The target was an HMA domain-containing protein from Pseudomonadota.

Target sequence: MNIADIMLHVPADLSTKDRDNIERDIQGCDGVVSVHFSKVDAHLLEVAYDPQVVDSDTLRRHVAERGLAVSKIGL

Starting antibody Fv, numbered sequentially along each chain: VH: QVQLQQPGAELVKPGASVKMSCKASGYDSTMLDITWVKQRPGQGLEWIGDIQPAEGDANYNEKFKSKATLTVDTSSSTAYMQLRSLTSEDSAVYYCARPGGFGLSGQAGMAYWGQGTSVTVSS VL: DIVLTQSPVSLAVSLGQRATISCRASESVRSGNNNFMYWYQQKPGQAPKLLIYRASNLASGIPARFSGSGSRTDFTLTIHPVEADDVATYYCQQSLTAPRTFGGGTKLEIK

Computed backbone of the complex, before any changes:
Amino acid sequence: MNIADIMLHVPADLSTKDRDNIERDIQGCDGVVSVHFSKVDAHLLEVAYDPQVVDSDTLRRHVAERGLAVSKIGL
Amino acid sequence: QVQLQQPGAELVKPGASVKMSCKASGYDSTMLDITWVKQRPGQGLEWIGDIQPAEGDANYNEKFKSKATLTVDTSSSTAYMQLRSLTSEDSAVYYCARPGGFGLSGQAGMAYWGQGTSVTVSS
Amino acid sequence: DIVLTQSPVSLAVSLGQRATISCRASESVRSGNNNFMYWYQQKPGQAPKLLIYRASNLASGIPARFSGSGSRTDFTLTIHPVEADDVATYYCQQSLTAPRTFGGGTKLEIK
Repeated sequence: MNIADIMLHVPADLSTKDRDNIERDIQGCDGVVSVHFSKVDAHLLEVAYDPQVVDSDTLRRHVAERGLAVSKIGL
Repeated sequence: QVQLQQPGAELVKPGASVKMSCKASGYDSTMLDITWVKQRPGQGLEWIGDIQPAEGDANYNEKFKSKATLTVDTSSSTAYMQLRSLTSEDSAVYYCARPGGFGLSGQAGMAYWGQGTSVTVSS
Repeated sequence: DIVLTQSPVSLAVSLGQRATISCRASESVRSGNNNFMYWYQQKPGQAPKLLIYRASNLASGIPARFSGSGSRTDFTLTIHPVEADDVATYYCQQSLTAPRTFGGGTKLEIK
């Protein structure tokens, strides 16, 4: 299993409940290993995933379709 | 409330190109993803692609990758689609759409649609 | 590409009765516990209107007489009771994998 990492920038000011809901939604996607908003910057969502199961564009799109501006930040 | 403004009609000649706009109004700050959809007369809906405004990255349906170019001008909150090498098969209504605003309950999907641009390719 | 097959192609339903529209996907549109299936209503000369997102969630401003159900490959849009304003074409759409795809549409008429 190969593990890839991506960071998603979500500039909206989200409540703790909203951030928890987003983490839960993405954690539920096939291929996602871990997901959490950064403890250092609450606008950065860190995702570890199996690139053979899901790609980063799909993960970004799943967050964005909830009506959020989302961009990828490469690591 | 959010509105997506599209020109109503474009009459173009075979072999030409057309560039159509999708202007978002009611936005206060950040433009969201814009999805483009084709519908030929009396036919169903086809996804062309979508574009994320922050980086200008577009994802295309492979069927349209050589036909369409998606761009965005965030300063004017306007997305564009250019269709090239027009044929009669390109005569259709072209919609832009975007997600609904984020809220407590969270909503997904294309909640807001433009009125569509009717492209007619004729000599 | 995930092909979406809607049935029936058209139906006629009496006012006050139940309309049931089926959408079958050639591959599962489920990831984890989320089904990336969406339903749209389109009236002649108008843009599509979102009814149901993520298979079973009612979109904002949509009457509760619309409901969605199903999982993985088999999905249903139910309209009960049918009203005159429901005359339209209904499309299912999946967003799990690119290309995003639509069903062929189901036209609802009043008997």

All structures and effects on binding described here were computational predictions, and none was measured.

## Round 1

Mutating heavy Gln52 to Asn, in CDR-H2, was predicted to be neutral. Gln had rested against target Arg60 and formed a hydrogen bond with it. The shorter Asn stayed in contact but lost the bond, which suggested that the bond contributed little. The starting design was retained.

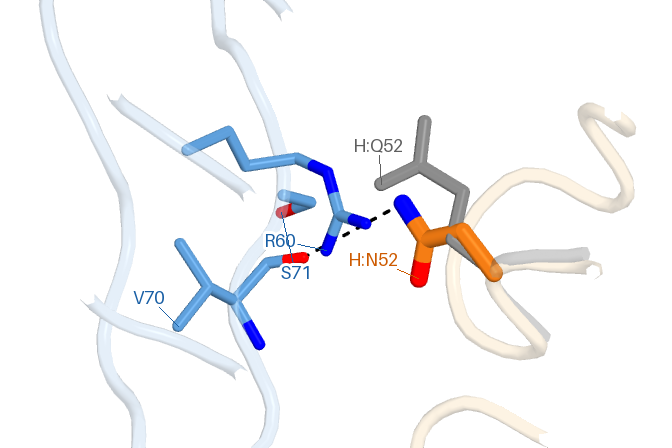
Heavy Gln52 to Asn near target Arg60, Val70 and Ser71, with the old side chain gray, the new one orange and target residues blue. In every panel, a dashed line is a polar contact in that particular model; the text counts only contacts that most of the models share.

## Round 2

Mutating heavy Gln52 to Glu was predicted to be beneficial. Glu also lacked the hydrogen bond to target Arg60, but it lay against that residue and added contact with target Val70 and Ser71. No salt bridge was modelled, although a negative charge near the arginine may have helped. This variant became the best design so far.

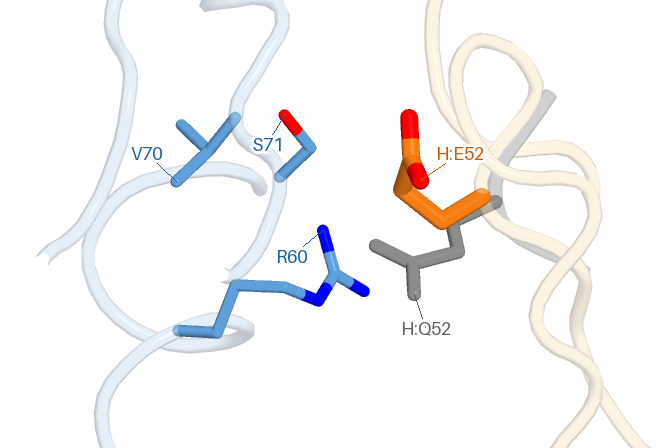
Heavy Gln52 to Glu with target Arg60, Val70 and Ser71.

## Round 3

Heavy Met31 to Leu, Ala54 to Leu and Gly106 to Trp were combined with light Ala98 to Leu, and the set was predicted to be beneficial. Heavy Leu31 in CDR-H1 only grazed target Ala69, as Met had. Heavy Leu54 in CDR-H2 turned a faint contact with target Ser71 into packing against target Pro11, Ala69, Val70 and Ser71. In CDR-H3, where Gly had just brushed target Arg66, heavy Trp106 covered the helical target residues Asn21, Ile22 and Arg66. Light Leu98 in CDR-L3 reached target Arg61, whereas Ala had made no stable contact.

Elsewhere, heavy Asn59 gained a hydrogen bond to target Asp57, light Asn34 lost one to target Asp25, and heavy Glu52 lost contact with target Val70. The larger nonpolar side chains probably filled gaps at the interface, though no single mutation could be credited. All four were carried forward.

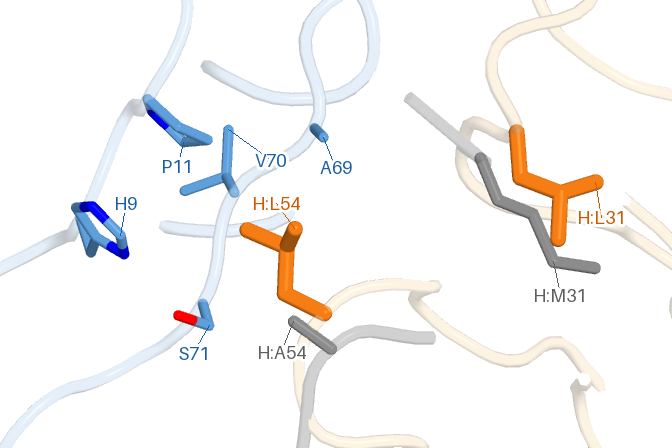
Heavy Ala54 to Leu and Met31 to Leu with target His9, Pro11, Ala69, Val70 and Ser71.

## Round 4

Together, heavy Leu32 to Phe and Glu52 to Asp with light Phe36 to Tyr and Thr97 to Ala were predicted to be strongly deleterious. The variant could not be placed reliably on the target. Previously, heavy Leu32 had packed against the target loop at Gly67, Leu68 and Ala69, and heavy Glu52 against target Arg60. Light Phe36 had met target His62, while light Thr97 had only skirted target Arg61. Crowding by the larger aromatic side chains or the shorter reach of Asp could have been responsible, but the effects were inseparable. The set was discarded.

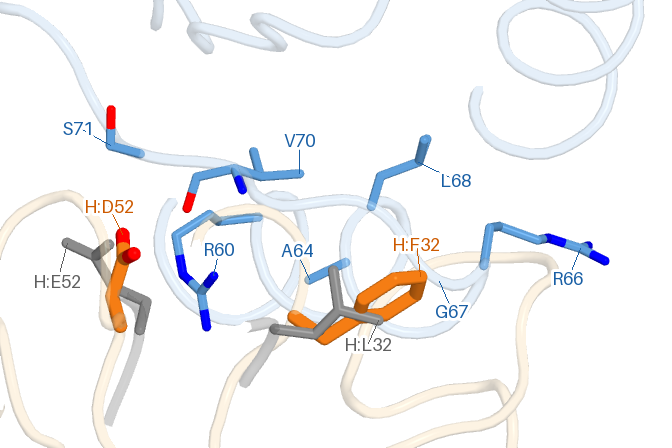
Heavy Leu32 to Phe and Glu52 to Asp, overlaid on the earlier pose near target Arg60, Gly67 and Leu68.

## Round 5

Reverting heavy Glu52 to Gln, Leu54 to Ala and Trp106 to Gly, along with light Leu98 to Ala, was predicted to be highly deleterious. Heavy Ala54 no longer held the target patch around Pro11 and Val70. Heavy Gly106 formed a backbone hydrogen bond to target Arg66 but left target Asn21 and Ile22 uncovered. Light Ala98 scarcely reached target Arg61, and the bond from heavy Asn59 to target Asp57 disappeared.

Heavy Gln52 did form hydrogen bonds to target Arg60 and the backbone of target Val70, and a few packing contacts were gained. These apparently could not replace the lost bulk. Because only heavy Leu31 remained of the accepted mutations, it seemed unable to sustain the improvement alone. The round 3 design was kept.

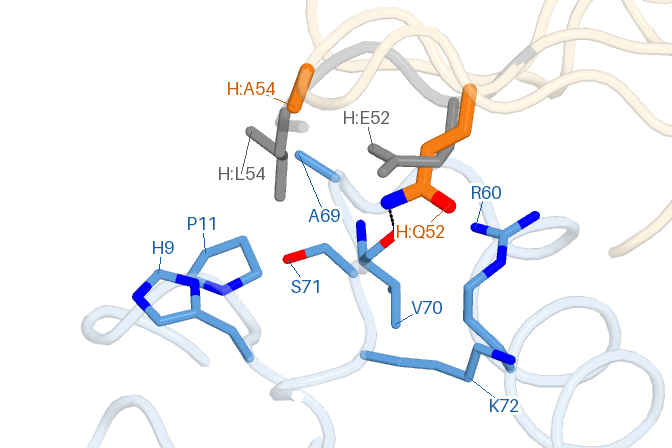
Heavy Glu52 to Gln and Leu54 to Ala with target Pro11, Arg60, Ala69, Val70 and Ser71.

## Round 6

The combination of heavy Glu52 to Gln, Phe102 to Tyr and Trp106 to Gly with light Thr97 to Gly was predicted to have a large deleterious effect. Heavy Phe102 in CDR-H3 had lain against target Leu14, Asp18, Gly67 and Leu68. Tyr kept both leucines and made a backbone hydrogen bond with target Gly67, but lost target Asp18. Heavy Gln52 regained its bond to target Arg60, heavy Gly106 made only glancing contact with target Arg66, and light Gly97 had no steady partner.

The binder also shifted, and heavy Leu54 came away from target Pro11, Ala69 and Val70. Rounds 5 and 6 both removed heavy Glu52 and Trp106, so the result could not be assigned to Tyr. None of these mutations was retained.

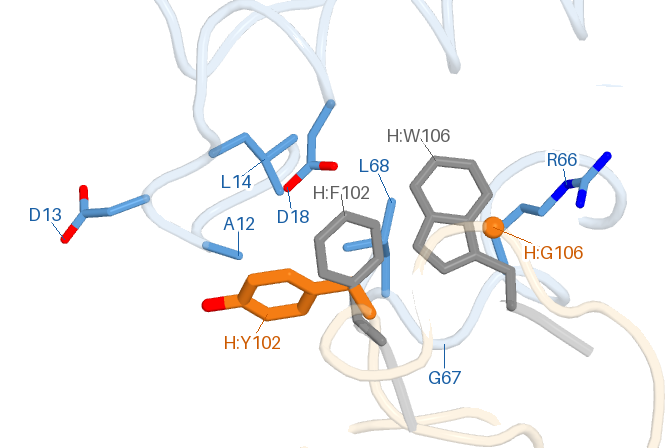
Heavy Phe102 to Tyr and Trp106 to Gly with target Leu14, Asp18, Arg66, Gly67 and Leu68.

## Round 7

Heavy Ala108 to Thr, in CDR-H3, was predicted to be strongly deleterious. Thr kept the contact that Ala had made with target Glu65 and extended to target Arg66. However, light Tyr38 no longer packed against target Glu65, and light Arg54 lost its salt bridge to it. The branched side chain may have disturbed the fit of this glutamate against the light chain. Ala was kept.

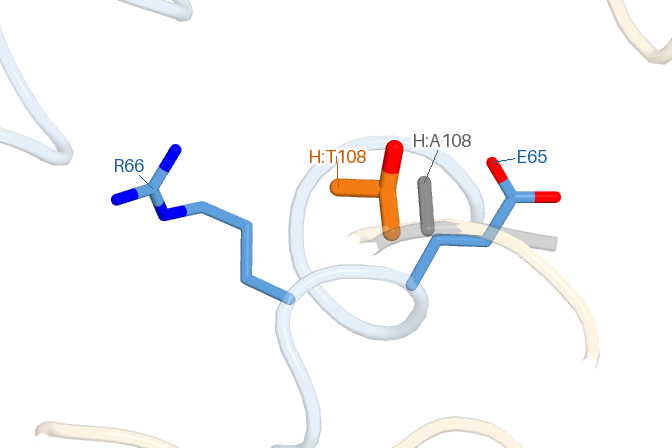
Heavy Ala108 to Thr with target Glu65 and Arg66.

## Round 8

For heavy Gly100 to Ile, also in CDR-H3, the predicted effect was severely deleterious. Gly had made only marginal contact with target Arg66 and Gly67, yet Ile gave no dependable binding orientation. The position may have lacked room for a bulky side chain, or the loop may have needed a backbone shape that favors glycine. The mutation was dropped.

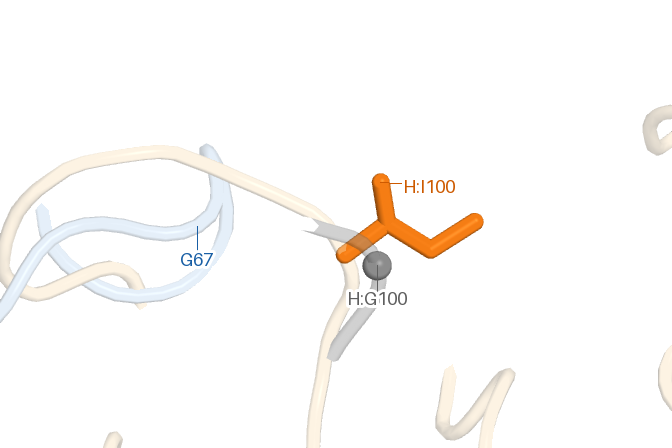
Heavy Gly100 to Ile, overlaid on the earlier pose near target Gly67.

## Round 9

Replacing heavy Asp33 with Gln, in CDR-H1, was predicted to be highly deleterious. Asp had formed a salt bridge with target Arg60, which the longer, uncharged Gln could not reproduce, and no convincing complex emerged. This pointed to the charge pair as an anchor, and Asp was retained.

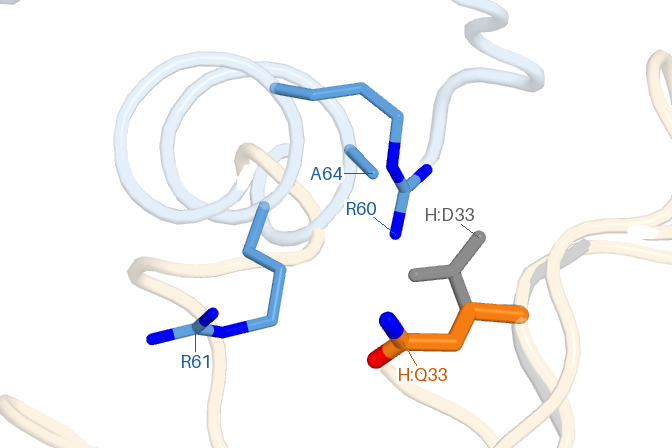
Heavy Asp33 to Gln, overlaid on the earlier pose near target Arg60, Arg61 and Ala64.

## Round 10

Heavy Leu54 to Met, Asn59 to Val and Phe102 to Met, made together with light Leu96 to Val, were predicted to be strongly deleterious. The binder's position became uncertain, leaving only the old contacts to interpret. Flexible methionines replaced heavy Leu54 at the target Pro11 patch and heavy Phe102 beside target Leu14 and Leu68. Val could not supply the side-chain hydrogen bond from heavy Asn59 to target Asp57. Light Leu96 had been only loosely in contact with target Thr58 and Arg61. Any of these mutations might have contributed, and all were set aside.

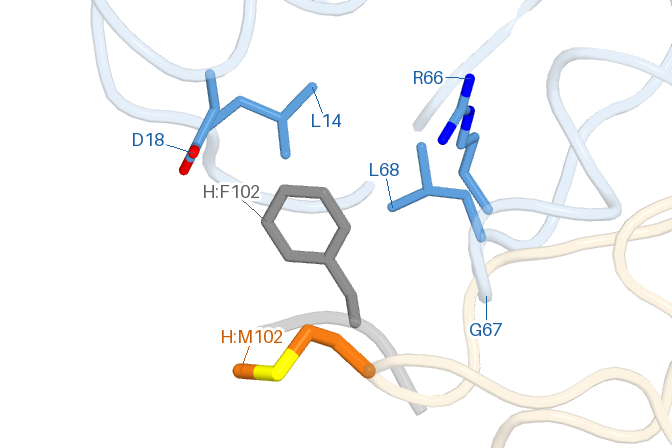
Heavy Phe102 to Met, overlaid on the earlier pose near target Leu14, Asp18, Arg66, Gly67 and Leu68.

## Round 11

A large deleterious effect was predicted for heavy Trp106 to Arg. Trp had presented a broad ring to target Asn21, Ile22 and Arg66, whereas the Arg variant had no well-defined placement. Losing that surface and adding positive charge near target Arg66 were both plausible causes. Gly at this position had also accompanied poor predictions in rounds 5 and 6, consistent with a need for nonpolar bulk. Trp stayed.

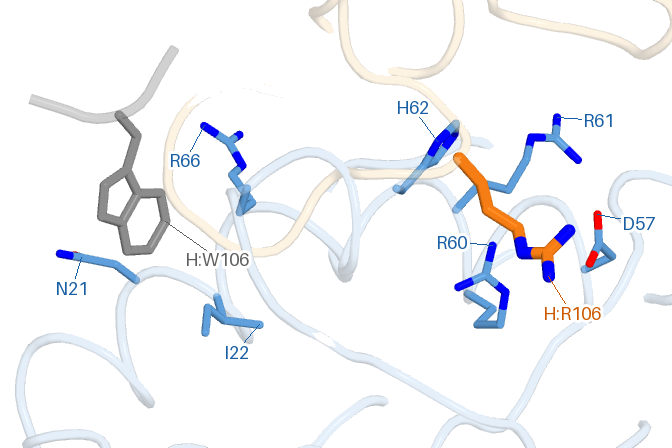
Heavy Trp106 to Arg, overlaid on the earlier pose near target Asn21, Ile22 and Arg66.

## Round 12

Light Ser31 to Ala, in CDR-L1, was predicted to be severely deleterious. Ser had formed a hydrogen bond to the backbone of target Asp30. Without the hydroxyl, the binder was modelled in another orientation, with Ala against target His9. The small polar contact thus appeared to help position the antibody, and Ser was kept.

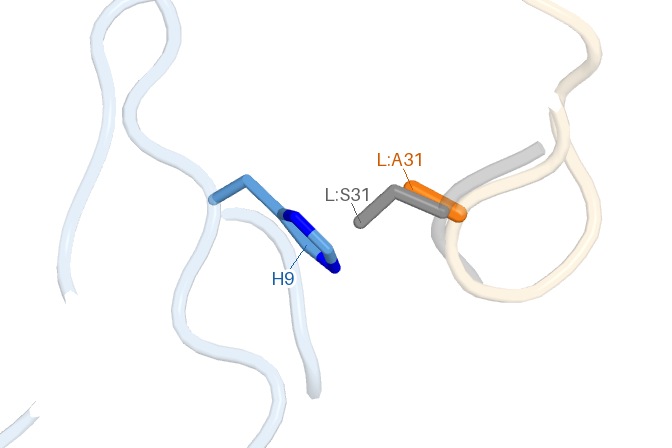
Light Ser31 to Ala near target His9, with the old binder overlaid on the new pose.

## Round 13

Mutating heavy Gly100 to Phe was predicted to be strongly deleterious. The light contact of Gly with target Arg66 and Gly67 gave way to a complex that could not be modelled reliably. As Ile had behaved similarly, the problem was probably bulk or the loss of glycine, and not branching in particular. The round 3 design remained the best so far.

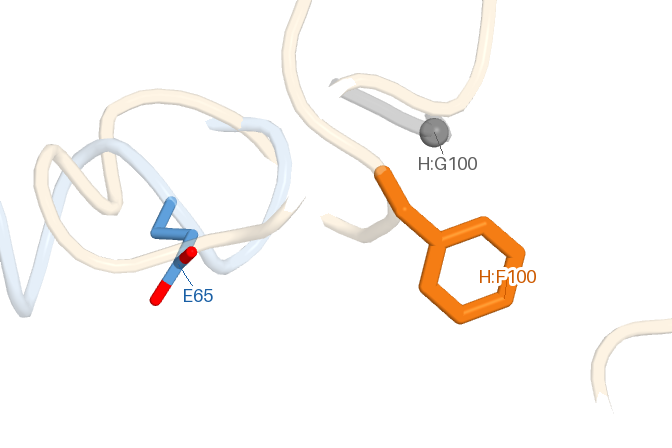
Heavy Gly100 to Phe, overlaid on the earlier pose near target Glu65.

## Round 14

Light Thr97 to Lys, in CDR-L3, was predicted to be beneficial. Both side chains only grazed target Arg61, so the contacts did not explain the gain, and a positive charge near arginine offered no obvious advantage. The variant became the best design so far.

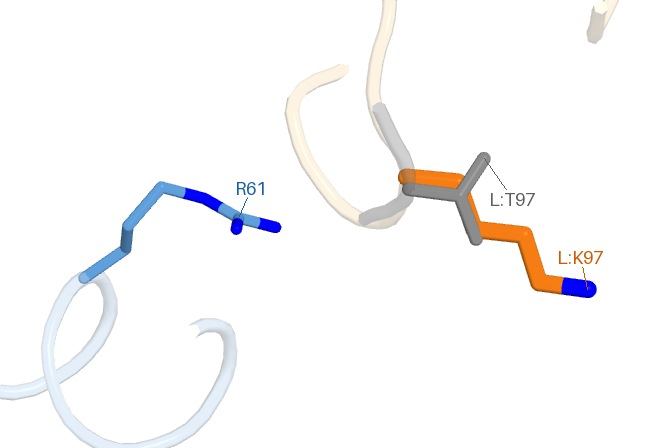
Light Thr97 to Lys with target Arg61.

## Round 15

The predicted effect of light Arg100 to Leu, also in CDR-L3, was deleterious. Arg had sat close to the like charge of target Arg61, and Leu removed that pairing while making little contact itself. Light Ser95 gained a backbone hydrogen bond to target Arg61, but heavy Leu54 lost contact with target Pro11. Any relief of repulsion was apparently outweighed, perhaps by a small change in how the binder sat. Arg was retained.

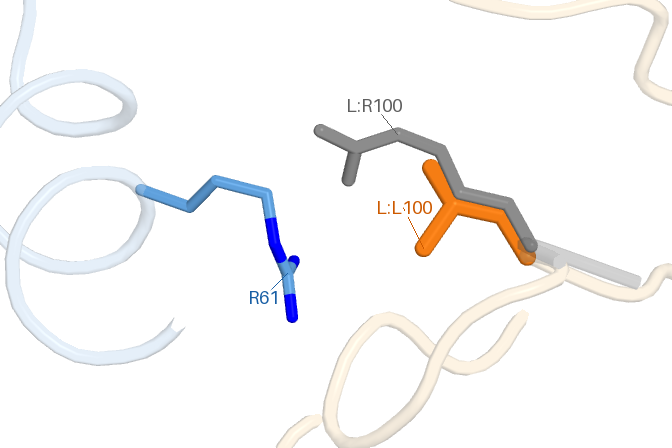
Light Arg100 to Leu with target Arg61.

## Round 16

Heavy Gly100 to Ile, now in the design carrying light Lys97, was predicted to be highly deleterious. As in round 8, replacing the Gly beside target Arg66 and Gly67 left no trustworthy model of the complex. The constraint on this position evidently persisted, and the mutation was discarded.

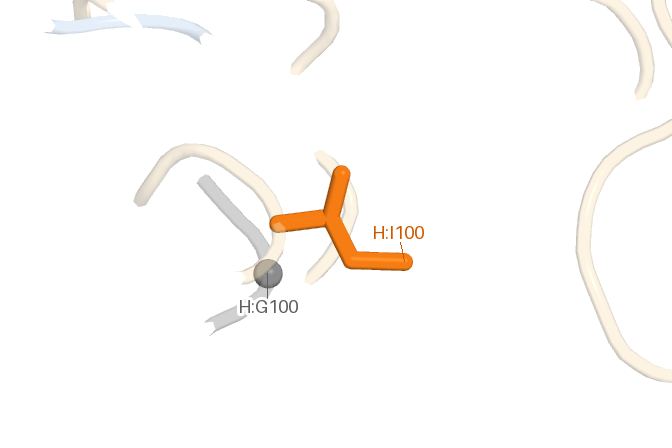
Heavy Gly100 to Ile, overlaid on the earlier pose.

## Final design and target preferences

The best design overall came from round 14. It carried heavy Leu31, Glu52, Leu54 and Trp106 with light Lys97 and Leu98. It was predicted to bind far better than the starting design, and its interface was modelled with confidence.

Final sequence: VH: QVQLQQPGAELVKPGASVKMSCKASGYDSTLLDITWVKQRPGQGLEWIGDIEPLEGDANYNEKFKSKATLTVDTSSSTAYMQLRSLTSEDSAVYYCARPGGFGLSWQAGMAYWGQGTSVTVSS VL: DIVLTQSPVSLAVSLGQRATISCRASESVRSGNNNFMYWYQQKPGQAPKLLIYRASNLASGIPARFSGSGSRTDFTLTIHPVEADDVATYYCQQSLKLPRTFGGGTKLEIK

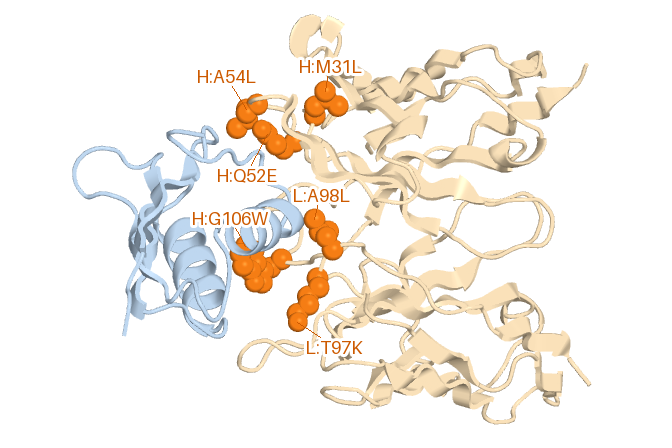
The final complex, with the target pale blue, the binder pale orange and side chains that differ from the start shown as orange spheres.

The predictions favored acidic side chains around target Arg60, with heavy Asp33 forming the salt bridge and heavy Glu52 alongside. They also favored broad nonpolar packing: heavy Trp106 over target Asn21, Ile22 and Arg66, heavy Phe102 at target Leu14 and Leu68, heavy Leu32 and Leu54 along target Gly67 to Ser71, and light Leu98 at target Arg61. Of these packing residues, only Trp106 was mutated alone, so support for the others was less direct.

Polar contacts completed the modelled interface. Light Ser31 bonded to the backbone of target Asp30, heavy Asn59 to target Asp57 and light Tyr38 to target Glu65, while light Arg54 formed salt bridges with target Asp25 and Glu65. Light Lys97 and Arg100 were preferred despite the nearby target Arg61, so like charge alone was a poor reason to replace a residue.

The predictions favored keeping heavy Gly100 and Ala108 small. They argued against adding bulk at those positions, neutralizing heavy Asp33, putting positive charge in place of heavy Trp106, or removing the hydroxyl of light Ser31.